Designing a minibinder for a SpoIIAA-like protein from Stigmatella

A tyrosine stands out from one of the helices of our target, a SpoIIAA-like protein from Stigmatella, offering both an aromatic ring and a hydroxyl. Nearby lie leucines, methionines and the phenylalanines of a beta sheet. The binder is an 89-residue minibinder with three helices. All structures and outcomes here are computed predictions, with no affinity measured.

The target sequence is: MERQFGQHTIAFEAPDIVRFVFRGDIEPKDQQGMHDFVEELHARHGLLYLLGDLRLGTGLSPETRKRLGHAPTHVPYKAMVFFGASFSMRTLFNMLNRAYVLMSRTTVSTVFVETEQEAREWISQQRALPPSG

The starting binder is: SERERRRRELIKEILDLAEELKRILRKIDEDNPSSEERERLLREFNRVAGELKAAFAELARIFSDSGAPPSVRAAFSATIRFKIVLTLI

The predicted pose of the binder on its target:
């Protein structure tokens, strides 16, 4: 099952992966559409691994940054894995994520890897881990 | 409400500060600055990172004051992290 929002593509891969391909800026309508589709997938399939392809993305439009939306009521993801970002941007995100995690202790794993193959291997490794333990 | 408006303002501030950190790192990585300019950029980076940390702390405080359940706070945290990722690409 696949949908397109602007230039961005979201595809569901059974049993629990949602794959994003970002192309260009994310506009408010794109963000809303992607959110709604993930909620639909979450309702049907439970918690999802987000597999994000960042190679062609350029970020949030200024309008999208202004329209951050309302506070969500739940987390649809068990983890998020991204690939295709520059080394500098991965480094910056990891620094920010570590600082935030230390303050809140509540986490959904978010990782950056270089390639799609590495991202899928990481997900495979997570599936082998005990859920609570 | 005033709490909701403040939350939206903080999230916007966090995303703007993340964009500023991105810009500083690109200058360090791409412009091959002199030792003196590099030190200035690193000081600016640290100042902006401190502001970003303070904004996260205030956001956490607003959630605590609202009495939001831990699940709602976790959801918001994940959403902010996702938006930060999208900003940094």
């Amino acid at each position: 099952m696949e949908r397109q929002f602007g230039q961005h593509t979201i595809a569901f891969e059974a049993p629990d992966i949602v794959r994003f391909v970002f192309r260009g800026d994310i506009e408010p309508k794109d963000q809303q559409g992607m959110h709604d589709f993930v909620e639909e997938l979450h309702a049907r399939h439970g918690l999802l691994y987000l597999l994000g392809d960042l190679r062609l993305g350029t970020g949030l439009s200024p309008e999208t940054r202004k329209r951050l939306g309302h506070a969500p009521t739940h987390v649809p993801y068990k983890a998020m894995v991204f690939f295709g970002a520059s080394f500098s941007m991965r480094t910056l995100f990891n620094m920010l994520n570590r600082a935030y995690v230390l303050m809140s202790r509540t986490t959904v794993s978010t990782v950056f890897v270089e390639t799609e193959q590495e991202a899928r291997e990481w997900i495979s490794q997570q599936r082998a881990l005990p859920p609570s333990g | 409400s005033e709490r909701e408006r403040r939350r939206r303002e903080l999230i916007k501030e966090i995303l703007d500060l993340a964009e500023e950190l991105k810009r500083i790192l690109r200058k360090i990585d791409e412009d091959n600055p002199s030792s003196e300019e590099r030190e200035r950029l690193l000081r600016e980076f640290n100042r902006v990172a401190g502001e970003l940390k303070a904004a996260f702390a205030e956001l956490a405080r607003i959630f605590s004051d609202s009495g939001a359940p831990p699940s709602v706070r976790a959801a918001f945290s994940a959403t902010i992290r996702f938006k930060i990722v999208l900003t940094l690409i």

That tyrosine is the target's Y100. Each variant below is made from the best design so far and compared with it, and mutations always refer to the binder.

What does K53T do to a helix 2 lysine that only grazes the target's M103? It is expected to make little difference, and is not kept. The threonine just brushes the target's A99, so one marginal contact seems to replace another.

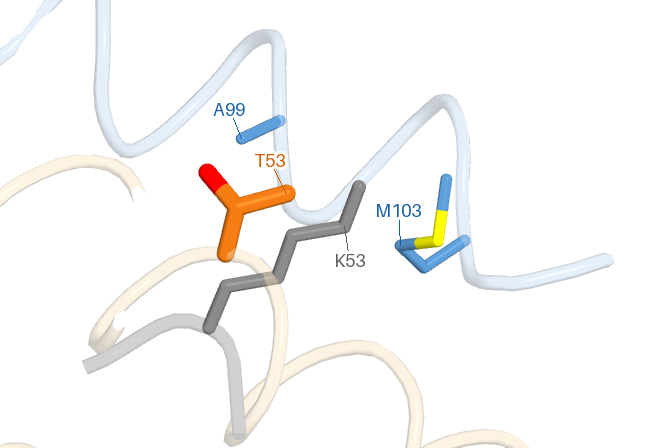
K53T near the target's A99 and M103, with the old side chain in gray, the new one in orange and target residues in blue. Throughout, dashed lines are the polar contacts of just the one model drawn; the text counts only contacts that most of the models share.

How does helix 3 take R81Q+F82D+K83L? R81 hydrogen-bonds to the target's N97 and V108 backbone, the binder's F82 rests on the target's F22, L50 and F82, and K83 bonds to the target's L68 backbone. The combination is expected to hurt, and yields no reliable binding pose. A carboxylate among hydrophobic residues is a plausible cause, but the three mutations cannot be separated.

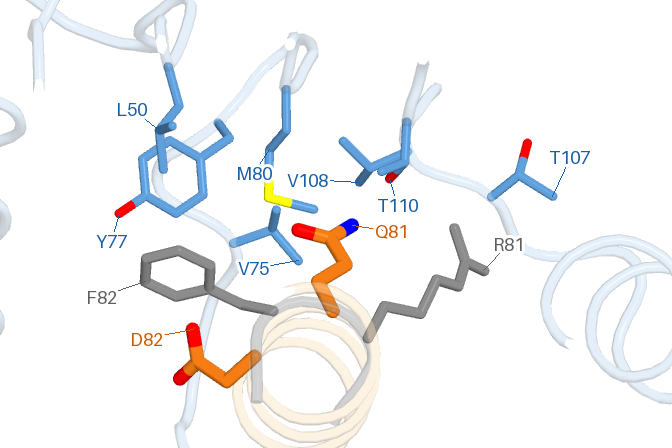
R81Q+F82D laid onto the earlier design's pose, with target residues including L50, M80 and V108.

What about R81A alone, given that the arginine also leans on the target's F93 and Y100? No real change is expected, and the starting design stays. Alanine barely reaches the target's M80, F93, N97 and T110. The contacts do not explain why losing the hydrogen bonds costs so little.

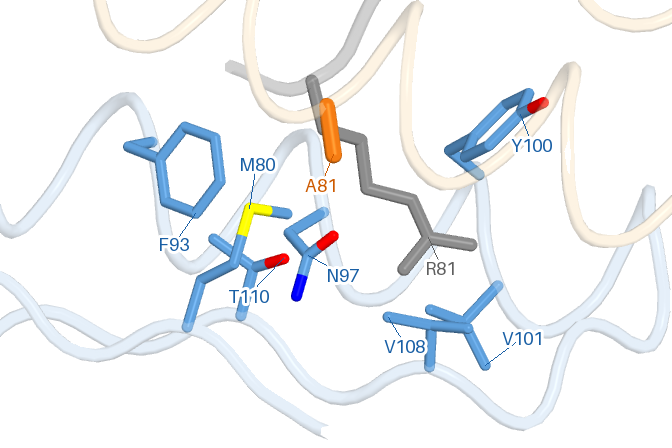
R81A among target residues including F93, N97, Y100 and V108.

What comes of F76A, where the helix 3 phenylalanine lies against the target's A71 and P72? This is expected to help, and becomes the best design so far. Alanine hardly meets either residue, but the binder's R8 gains the target's G69 and the binder's F82 gains the target's Y77. Removing the ring may let the binder settle better against this loop.

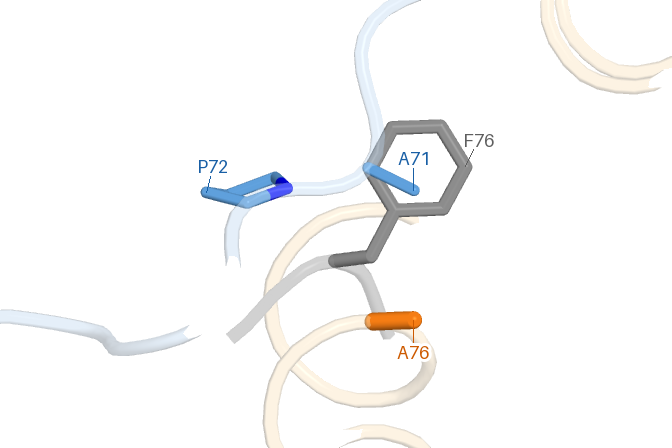
F76A beside the target's A71 and P72.

And R8G, at the helix 1 arginine now resting on the target's G69 and H70? It too is expected to help, and is carried forward. Glycine makes almost no contact. The binder's T79 picks up the target's T73, while the target's M89 trades the binder's K22 and L25 for V85. Perhaps a long side chain crowds this edge of the site.

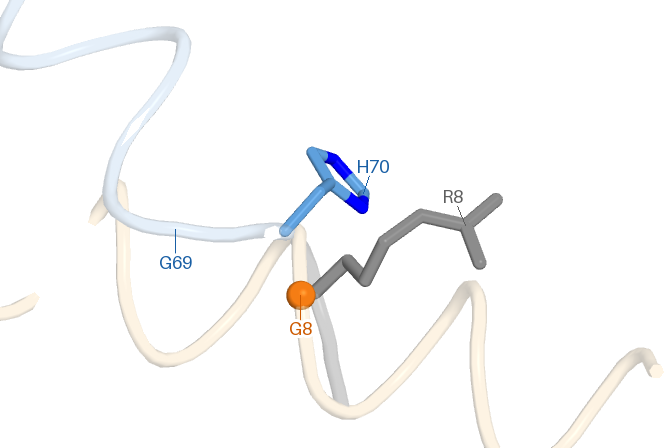
R8G beside the target's G69 and H70.

How does S77H play out, at a helix 3 serine that skims the target's Y100, S104 and T106? The histidine is expected to help, and joins F76A and R8G in the best design so far. It packs against all three residues and hydrogen-bonds to Y100. A polar ring probably suits this mix of aromatic surface and hydroxyls, which serine is too short to engage fully.

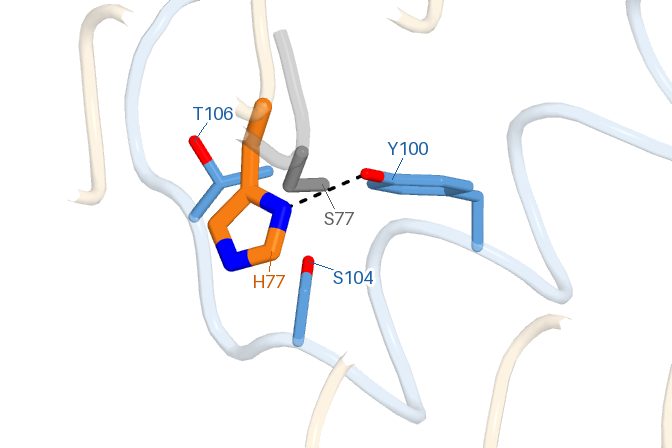
S77H with the target's Y100, S104 and T106.

Does K22R matter, where the helix 1 lysine again lies against the target's M89? It is expected to hurt badly, so lysine stays. Arginine loses that contact and only brushes the target's T58 and L92, and the binder's I84 leaves the target's F93. The charge is unchanged, which suggests that the broader tip fits poorly.

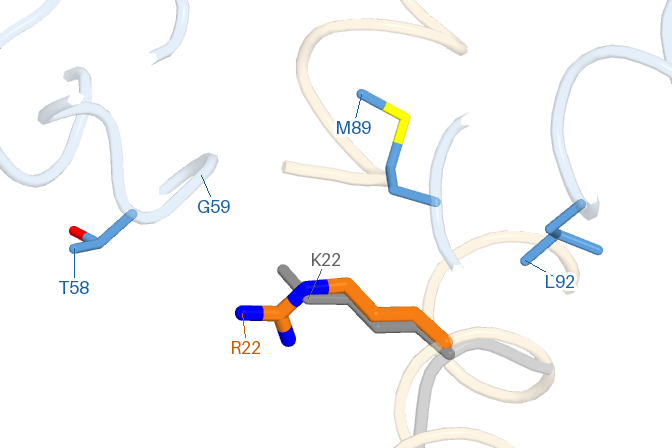
K22R among the target's T58, G59, M89 and L92.

What happens with F56W, at a helix 2 ring spanning the target's L96, A99, Y100 and M103? This is expected to hurt a great deal, and is dropped. Tryptophan keeps only Y100, which in turn loses the binder's L59. The larger ring apparently cannot lie along the target helix as phenylalanine does.

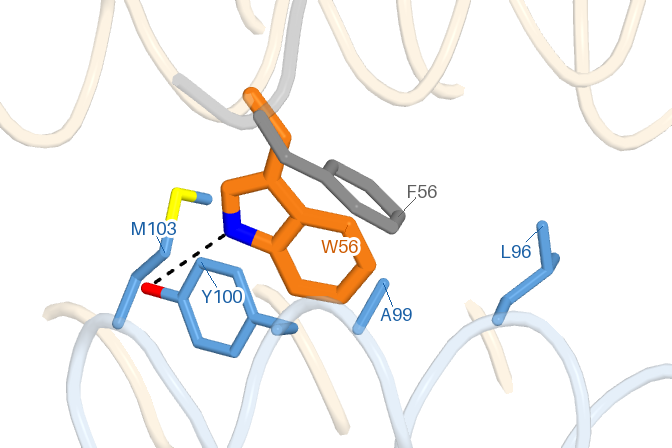
F56W with the target's L96, A99, Y100 and M103.

Where does L15G lead, given that this helix 1 leucine packs against the target's R65 and L68? It is expected to hurt sharply, so leucine remains. Glycine scarcely touches either, and the binder's K12 loses the target's K66. Lost hydrophobic packing is a likely reason, and glycine may also loosen the helix.

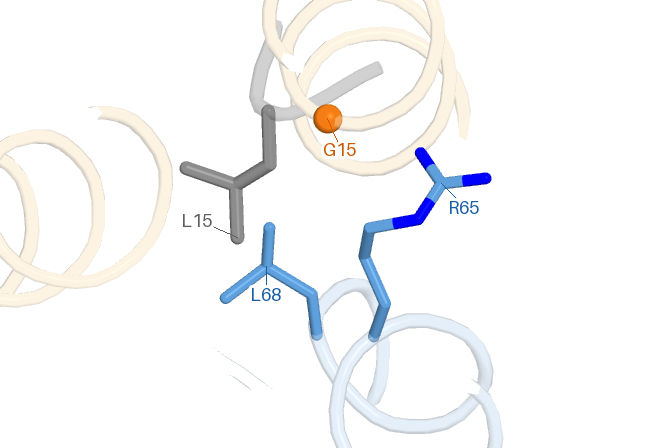
L15G beside the target's R65 and L68.

What of L59Y+V85S+L88I? L59 in helix 2 touches the target's Y100. In helix 3, V85 meets the target's L54, F82, F93 and F112, and L88 meets the target's L92 and F93. Together they are expected to hurt severely, and none is kept. The new tyrosine holds Y100 and the isoleucine adds the target's M89 and L96, but the serine retains only the target's F82. A hydroxyl may be unwelcome in that oily pocket, though no mutation is isolated.

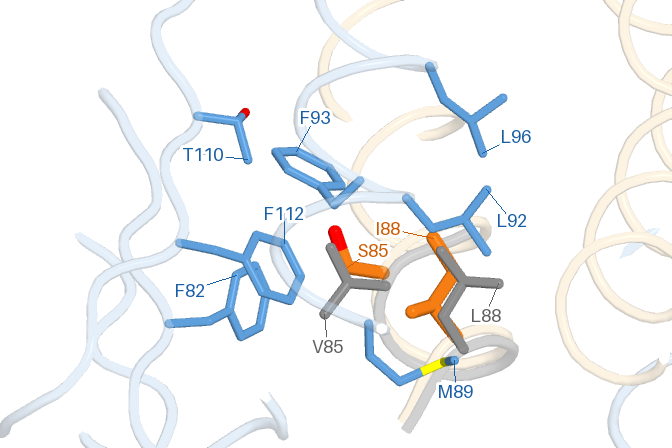
V85S+L88I among target residues including F82, L92, F93 and F112.

How does A75Y fare, at a helix 3 alanine touching the target's H74 and P76? It is expected neither to help nor to hurt, and alanine stays. Tyrosine keeps both contacts and adds the target's L47 and V108. There seems to be room here, but little reward for filling it.

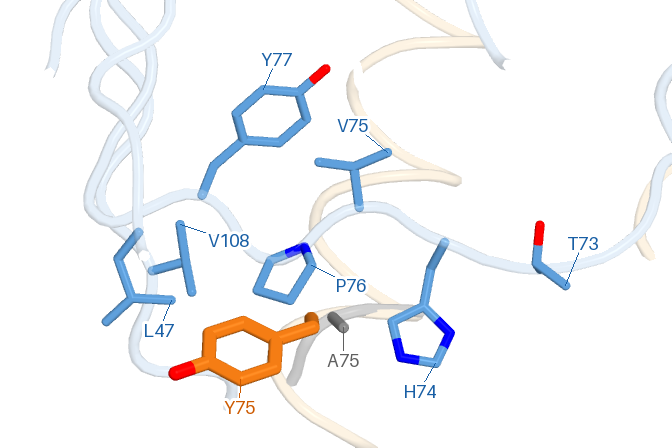
A75Y with target residues including L47, H74, P76 and V108.

What follows from D16F+A76I+V85I? D16 in helix 1 forms a salt bridge with the target's R65, A76 grazes the target's T73, and V85 sits in the phenylalanine-lined pocket. The set is expected to hurt greatly and is discarded, with no dependable pose to inspect. Losing the charge pair or adding bulk at either helix 3 position could be responsible.

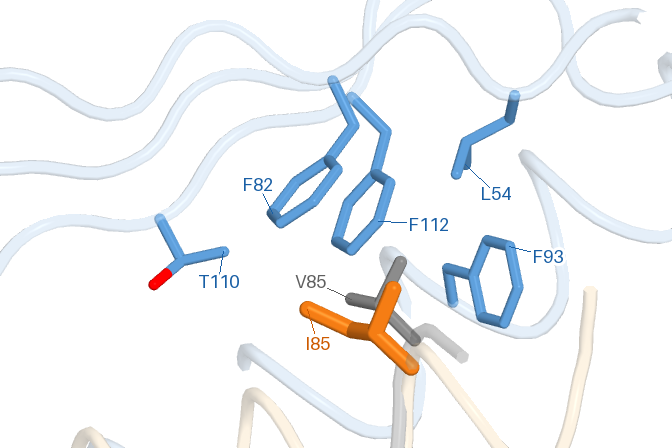
V85I with the target's L54, F82, F93, T110 and F112.

What does L88D do, at the leucine resting on the target's L92 and F93? It is expected to hurt badly, and is not kept. Again the binder finds no convincing pose. Burying a negative charge against these hydrophobic residues is probably too costly.

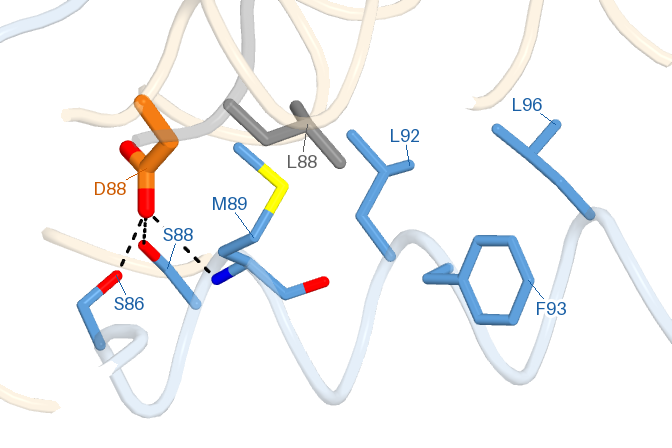
L88D among target residues including M89, L92, F93 and L96.

How about R81E? In the best design so far, the arginine rests on the target's Y100 and hydrogen-bonds to its N97, T106, T110 and V108 backbone. The swap is expected to hurt heavily, so arginine stays. Glutamate keeps only Y100 and the bond to T110. An acid likely sits poorly among oxygens that previously accepted hydrogen bonds.

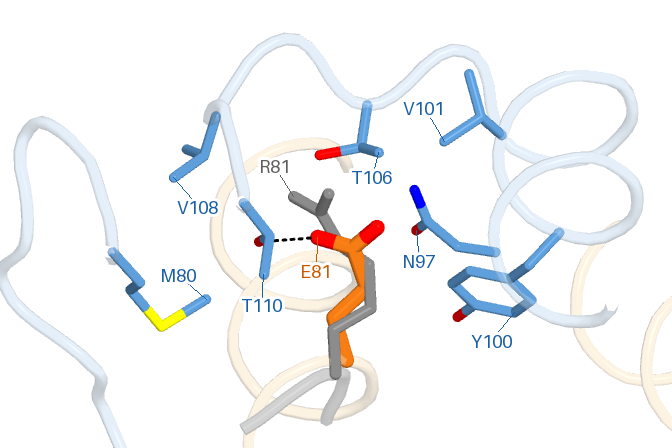
R81E with target residues including N97, Y100, T106 and T110.

And R81I, at that same hydrogen-bonding arginine? This is also expected to hurt a lot, and is dropped. Isoleucine packs against the target's M80, F93, Y100 and T110 without hydrogen bonds, and the binder's F56 and L59 lose contacts. Since alanine was tolerated, lost bonds may not be the whole story. A branched side chain may fit badly, or arginine may matter more in this later design.

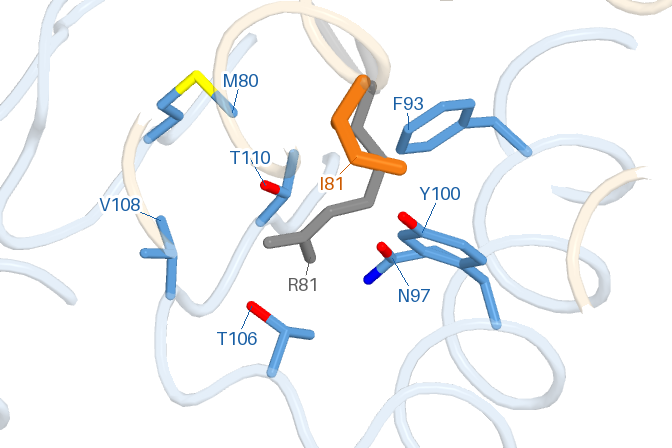
R81I with target residues including M80, F93, Y100 and T110.

What is the effect of L15Q+D16E+K83V? L15 touches the target's R65 and L68, D16 pairs with R65, and K83 packs against L68 and bonds to its backbone. The trio is expected to hurt severely, and is set aside. Glutamine barely reaches the target, and neither glutamate nor valine holds a lasting contact. The grip on this target helix seems to loosen at three points, with each one's share unknown.

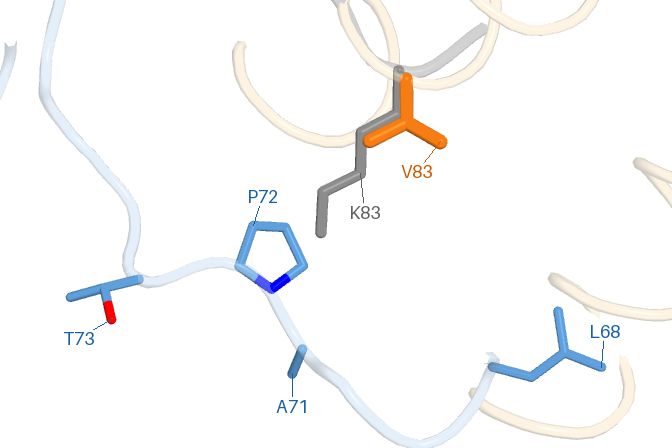
K83V near the target's L68, A71, P72 and T73.

How does helix 2 respond to K53M+F56L+A57M? K53 now touches the target's A99, A57 touches its M103, and F56 spans its L96, A99, Y100 and M103. These are expected to hurt greatly, and none is carried forward. The methionines preserve the old contacts, but leucine keeps only Y100. That echoes F56W and points to position 56, without proving it.

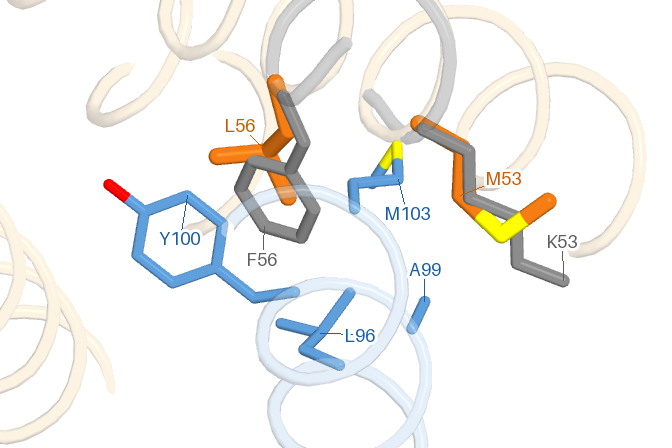
K53M+F56L with the target's L96, A99, Y100 and M103.

What does L15N make of the leucine's packing against the target's R65 and L68? It is expected to hurt sharply, and leucine is retained. Asparagine holds L68 but loses R65, and the binder's K12 again leaves the target's K66. With the glycine and glutamine variants, this suggests the spot needs a sizeable nonpolar side chain.

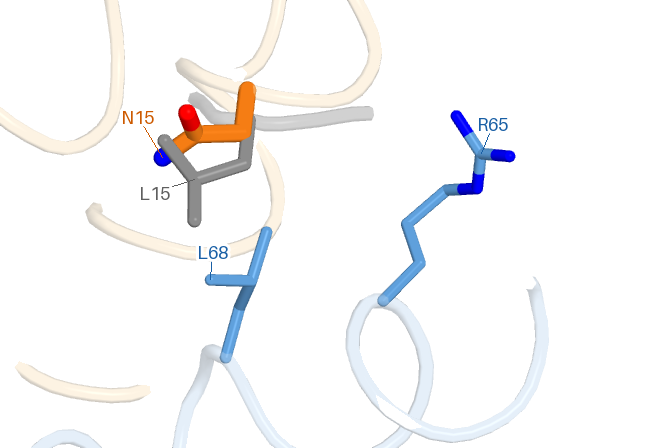
L15N beside the target's R65 and L68.

What comes of L21Q+V85A+I89M? L21 in helix 1 touches the target's L92 and L96, V85 meets the target's L54, F82, F93 and F112, and the terminal I89 rests on the target's L54, G57 and G59. The combination is expected to help, and is kept. Glutamine holds only L92, and alanine retains the three phenylalanines. Methionine keeps the isoleucine's contacts and reaches the target's F22 and I26 too. Its flexibility, perhaps with room freed by alanine, may explain the gain, but the credit belongs to the set.

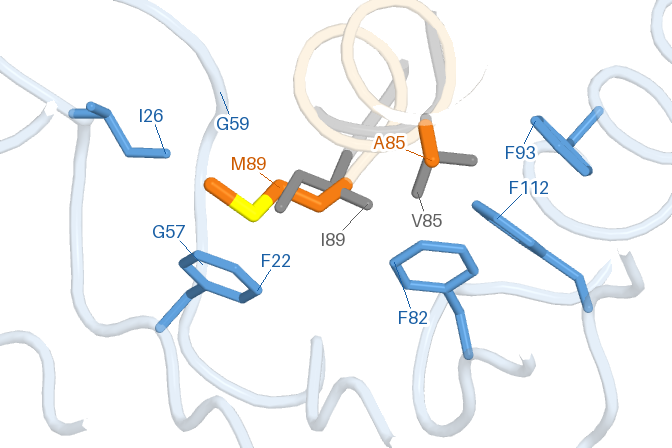
V85A+I89M among target residues including F22, I26, F82, F93 and F112.

The best design overall carries R8G+L21Q+F76A+S77H+V85A+I89M. It is predicted to bind far better than the starting design, with a confidently modelled interface.

Its sequence is: SERERRRGELIKEILDLAEEQKRILRKIDEDNPSSEERERLLREFNRVAGELKAAFAELARIFSDSGAPPSVRAAAHATIRFKIALTLM

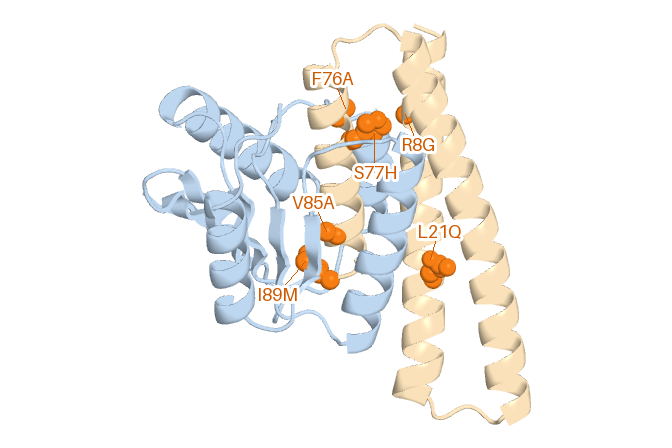
The final complex, with the target in pale blue, the binder in pale orange and side chains that differ from the start as orange spheres.

So what does this target want? The predictions favor nonpolar side chains at binder positions 82, 85, 86, 88 and 89, against the target's F22, L54, F82, L92 and F93. Alanine at 85 and methionine at 89 are supported only together with glutamine at 21. Around the target's Y100, they favor phenylalanine at binder position 56, histidine at 77 and arginine at 81, although alanine at 81 was tolerated early on.

They also favor leucine at binder position 15 against the target's R65 and L68, and lysine at 22 against its M89. The binder's D16 salt bridge and K83 backbone bond look worth keeping, though neither was tested alone. Small residues do better at binder positions 8 and 76, while 53 and 75 show some latitude. The predictions argue against an acid at 81 or 88, isoleucine at 81, tryptophan at 56, arginine at 22, and glycine or a polar residue at 15.